The target was a DUF4440 domain-containing protein.

Target sequence: MKNKILFFLLFWLLLGNAFAQKAKTDTAGTAAILQVLNKQVQAWNQGDITSFMAGYWNSPDLVFVSGTTSTKGWQPTLERYQKTYSSRAKMGTLKFSNLQVSALAKDSAIVLGNWALTRANDHPHGEFTLKFRKFKNGWQIVRDQTTQY

Starting binder sequence: MSKKEKALKEKREAAMEKAIEMIKRLKKEGDANEEAVDEVRAALQDYGVLDNALEDIFEAADEDDAVSPDNLLSVVLDLIEMRLEQRRKQ

All structures and binding effects described here were predicted by computation, and none was measured.

The first mutant changed the binder from N to D at position 52, M to F at position 82 and Q to N at position 86. It was flagged for a large predicted affinity gain. On helix 4, F82 kept methionine's contact with target L112 and added G113, plausibly because a flat ring covers a strand well. N86 formed a hydrogen bond to target N114, which glutamine had only grazed, while D52 on helix 3 stayed peripheral. Binder D51 and A53 also gained hydrogen bonds to target Q145. No single mutation could be credited, and all three entered the running best.

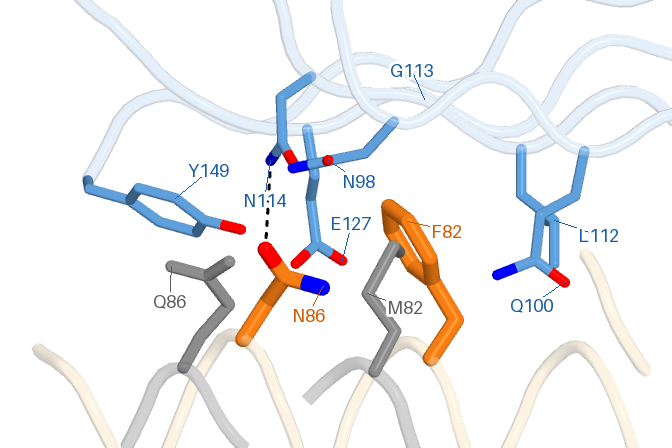
M to F at position 82 and Q to N at position 86, with old side chains gray, new ones orange and target residues, including L112, G113 and N114, blue. In every panel, a dashed line is a polar contact in that particular model; only those that persist from model to model count as bonds in the text.

The next mutant combined F to L at position 82, N to T at position 86 and R to Q at position 87. For predicted binding to the target, the set was very harmful. It replaced the ring lying on target L112 and G113, the amide bonded to N114 and the charge paired with E127. The binder could no longer be placed reliably, so the new contacts were unknown.

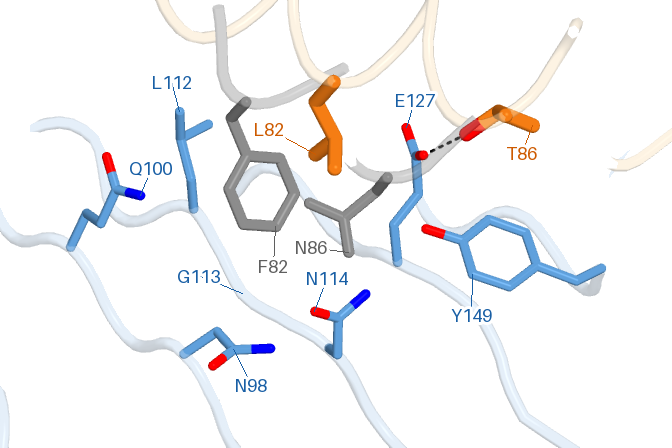
F to L at position 82 and N to T at position 86, near target L112, G113 and N114.

Mutating A to L at position 53, A to L at position 60 and F to L at position 82 left the binder's modelled hold much looser than that of the running best. Both helix 3 leucines found packing, but L82 lost target G113, and the hydrogen bonds from D51 to target Q145 and from N86 to target N114 disappeared. The added bulk may have shifted helix 3.

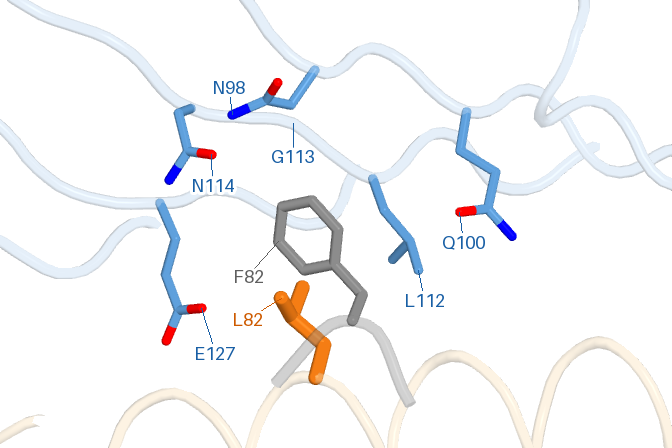
F to L at position 82, near target L112 and G113.

For A to M at position 60, D to Q at position 78 and L to H at position 79, binding was expected to fall sharply. M60 reached target L104 and K131, and H79 added target T129. Q78 still bonded to target S102 but gave up aspartate's salt bridge to K24. Crowding at position 60 or a polar ring against target L112 could have been responsible.

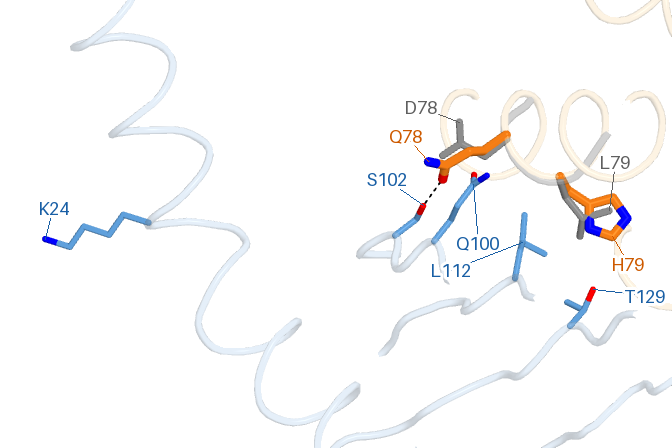
D to Q at position 78 and L to H at position 79, with target K24, S102, L112 and T129.

A mutant with A to N at position 53, L to Y at position 72 and Q to Y at position 90 drew a flag for a large predicted affinity loss. Each larger residue added contact: N53 with target T129, Y72 with target L104 and Y90 with target H125. However, binder D51, V75 and D78 lost their respective links to target Q145, I110 and S102, suggesting that new contacts had displaced better ones.

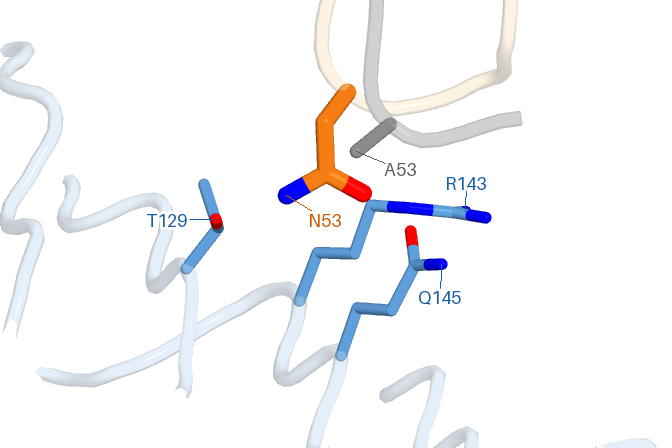
A to N at position 53, beside target T129, R143 and Q145.

On its own, A to S at position 60 was beneficial for predicted binding. Alanine on helix 3 had scarcely reached target K131, whereas serine formed a hydrogen bond to it, and binder L79 also settled against target T129. A hydroxyl probably suited this spot by giving the lysine a partner with little added bulk. S60 joined the running best.

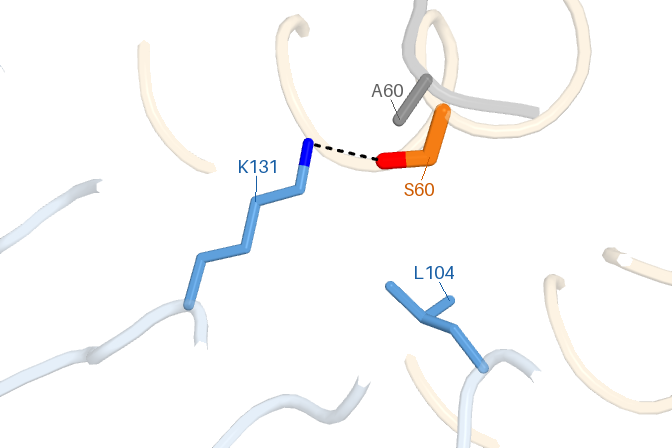
A to S at position 60, with target L104 and K131.

Changing E to A at position 85 left the computed hold about as it was. Neither side chain at this helix 4 position engaged the target consistently, and the mutation was not kept.

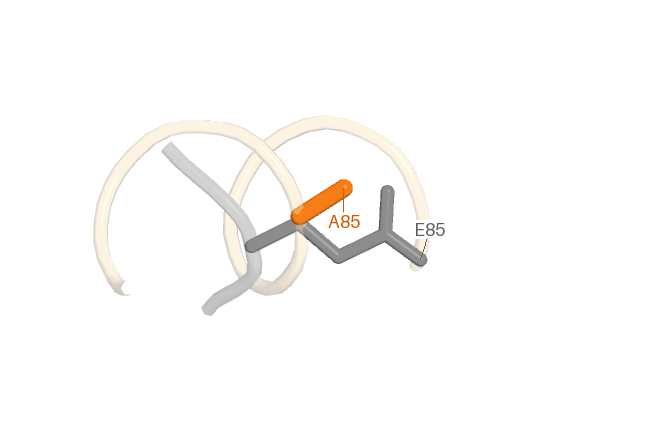
E to A at position 85, with no target residue near enough to draw.

For D to N at position 78, N to Q at position 86 and Q to I at position 90, binding was expected to hold steady. N78 preserved the hydrogen bond to target S102, and I90 lay against target Y149 as glutamine had. Q86 lost the bond to target N114, suggesting that neither this bond nor the charge at position 78 was essential. The running best stood.

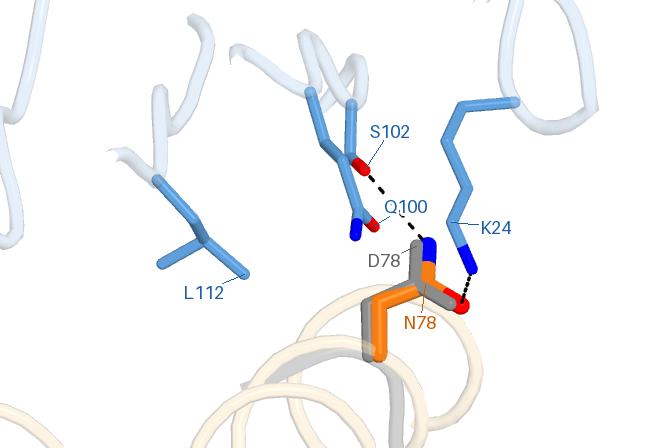
D to N at position 78, near target Q100 and S102.

The mutation A to G at position 15 was flagged as making little difference to predicted affinity. It lay in helix 1, without lasting target contact before or after, and was set aside.

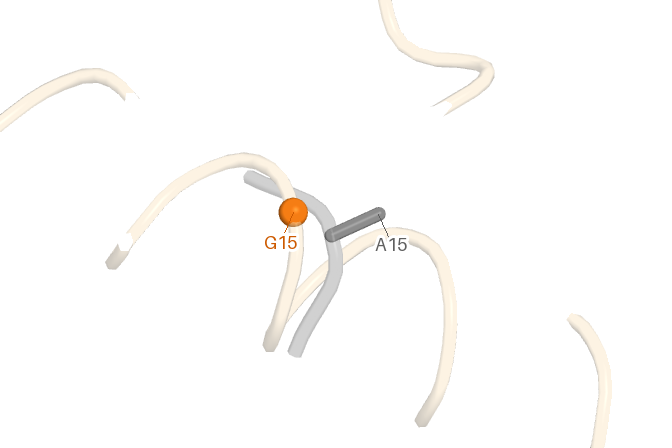
A to G at position 15, with no target residue in drawing range.

For modelled binding, R to E at position 12 was inconsequential. This helix 1 residue made no stable target contact with either charge. Elsewhere, binder R87 lost its salt bridge to target E127 while N86 gained hydrogen bonds to target E127 and Y149, possibly an even trade. R12 stayed.

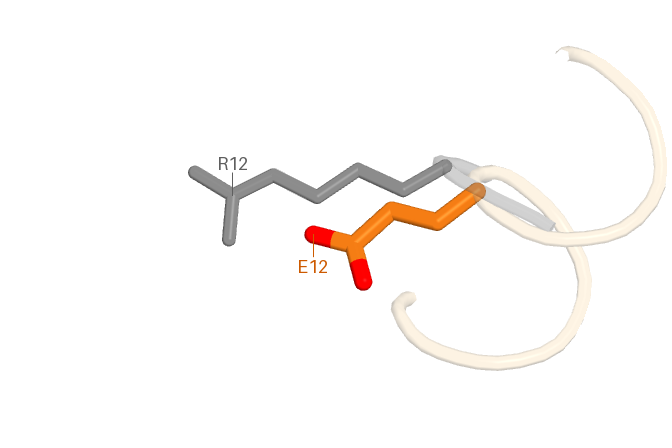
R to E at position 12, with no target residue close enough to show.

Together, D to Q at position 51, V to E at position 75 and R to E at position 87 left the predicted hold far looser, with no dependable bound arrangement. D51 had bonded to target Q145, V75 had nestled against target S102, L104 and I110, and R87 had paired with target E127. An acid on a largely hydrophobic patch and another facing a glutamate were both plausible causes.

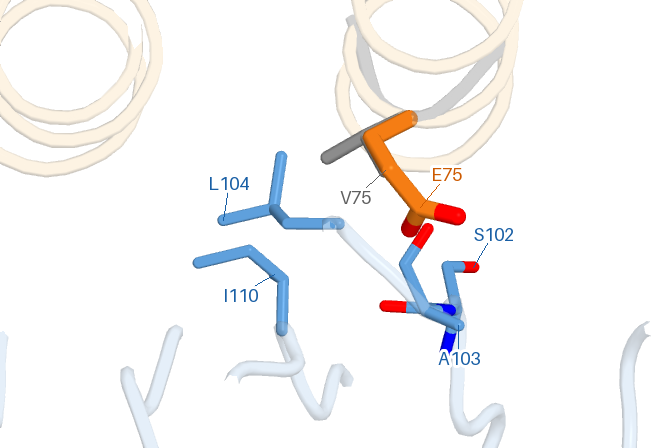
V to E at position 75, overlaid on the earlier design's pose beside target S102, L104 and I110.

For V to I at position 67, V to A at position 75 and Q to M at position 90, binding was expected to fall. The loop residues I67 and M90 retained their contacts with target L104 and Y149, respectively. On helix 4, A75 only brushed the patch that valine had covered. Lost hydrophobic packing seemed the likeliest cause, although binder D51 and D56 also lost polar contacts.

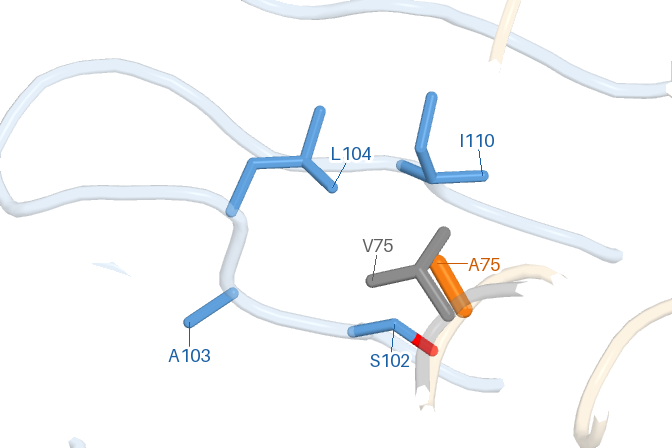
V to A at position 75, facing target S102, L104 and I110.

The single mutation I to Q at position 57 was flagged for a large loss of predicted affinity. Glutamine still reached target I110 from helix 3, but a polar amide was probably a poor substitute for hydrocarbon there. The effect spread: binder D51, V75 and L79 lost their respective contacts with target Q145, S102 and T129.

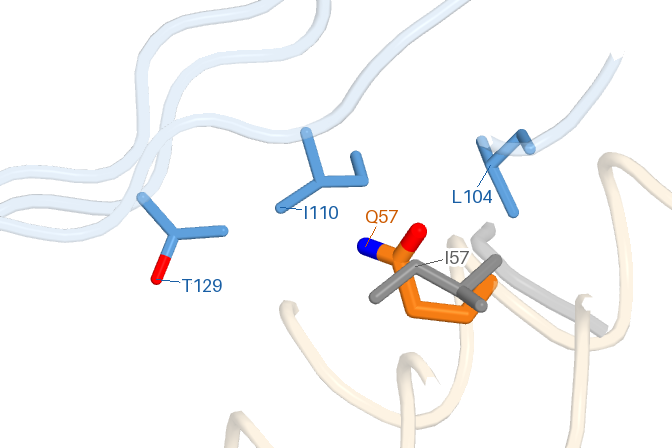
I to Q at position 57, among target L104, I110 and T129.

Combining D to E at position 78, L to R at position 79 and Q to K at position 90 was very harmful to computed binding. E78 kept the bond to target S102, and R79 gained a salt bridge to target E127, but K90 left target Y149. Binder D51 and A53 also lost their grip on target Q145. The new charge pair apparently could not offset those losses or the cost of placing arginine against target L112.

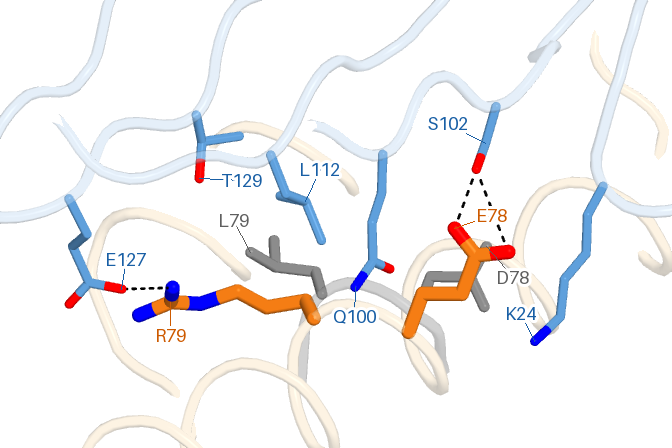
D to E at position 78 and L to R at position 79, with target S102, L112 and E127.

Three loop mutations, D to A at position 51, V to L at position 67 and Q to R at position 90, left the modelled hold much looser. L67 and R90 still rested on target L104 and Y149, respectively, but A51 could not make aspartate's hydrogen bond to target Q145. That bond had vanished in several other weakened mutants, making it a reasonable suspect, though it was never tested alone.

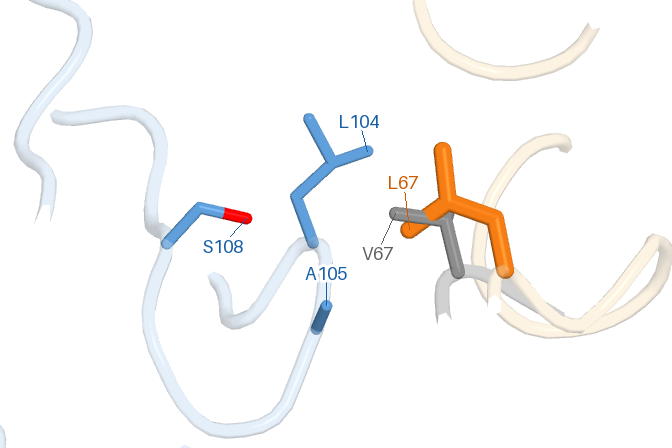
V to L at position 67, near target L104, A105 and S108.

For L to F at position 72, D to N at position 78 and F to A at position 82, binding was expected to drop steeply. F72 gained packing against target L104, but N78 lost the bond to target S102, and A82 hardly reached target L112. Since N78 had been tolerated earlier, the missing ring at position 82 or the new bulk at position 72 seemed more likely to blame.

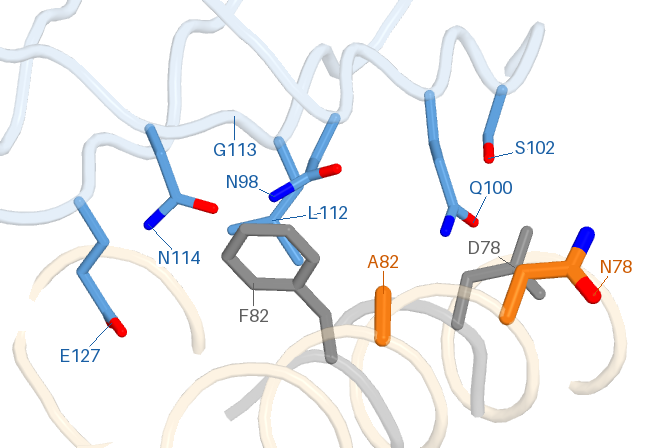
F to A at position 82 and D to N at position 78, with target S102, L112 and G113.

The mutation F to H at position 82 was flagged as roughly neutral for predicted affinity. Histidine gave up packing against target E127 but still covered L112 and G113, and it added a hydrogen bond to the target's N98 backbone. This suggested that a flat ring mattered more here than hydrophobicity alone. F82 was retained.

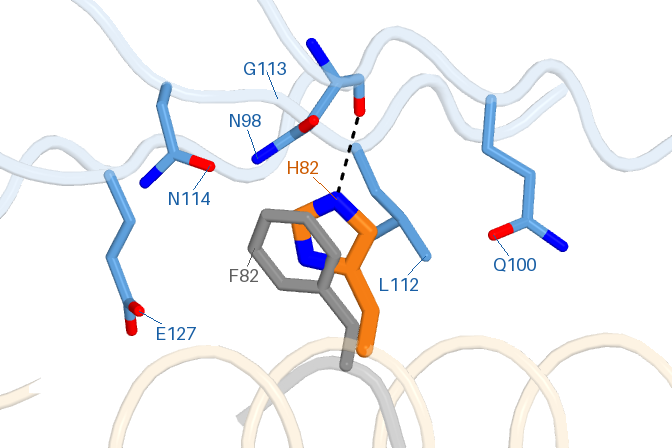
F to H at position 82, beside target N98, L112 and G113.

For predicted binding, E to N at position 63 was of little consequence. It removed a salt bridge from helix 3 to target K131, perhaps a redundant one, since binder D56 and S60 also engaged that lysine. The mutation was not adopted.

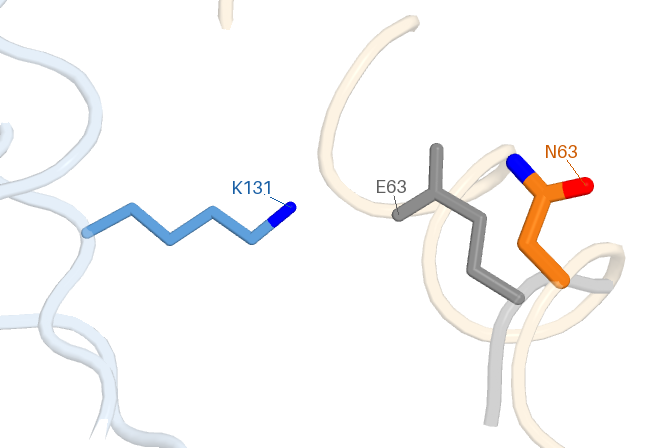
E to N at position 63, with target K131.

The best design overall carried N to D at position 52, A to S at position 60, M to F at position 82 and Q to N at position 86. It was predicted to bind far better than the start, with a confidently modelled interface.

Final binder sequence: MSKKEKALKEKREAAMEKAIEMIKRLKKEGDANEEAVDEVRAALQDYGVLDDALEDIFESADEDDAVSPDNLLSVVLDLIEFRLENRRKQ

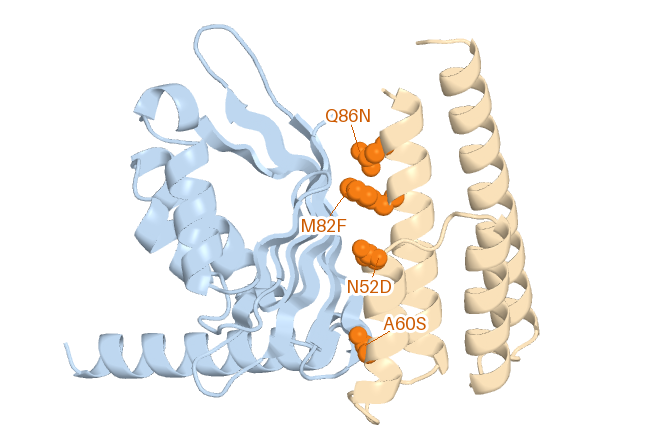
The final complex, with the target pale blue, the binder pale orange and side chains that differ from the start as orange spheres.

The predictions favored a binder that laid helices 3 and 4 across the target's strands, covering target L104, I110 and L112 with hydrophobic side chains at binder positions 57, 67, 75 and 79. The evidence was most direct for I57. Position 82 did best with a flat ring, F or H, over target L112 and G113. Around this core, the favored polar contacts were a small hydroxyl at position 60 for target K131, D51 and the A53 backbone for target Q145, and a hydrogen-bonding side chain at position 78 for target S102. Binder positions 12, 15, 63 and 85 tolerated the changes tried.

The predictions argued against a polar residue at position 57. Less certainly, because these mutations came in groups, they also disfavored shrinking position 75, charging 75 or 79, enlarging 53 or 72, placing bulky residues at 60, removing the ring at 82 and replacing D51 or R87. Extra contacts repeatedly failed to improve predicted binding when they came at the expense of established ones.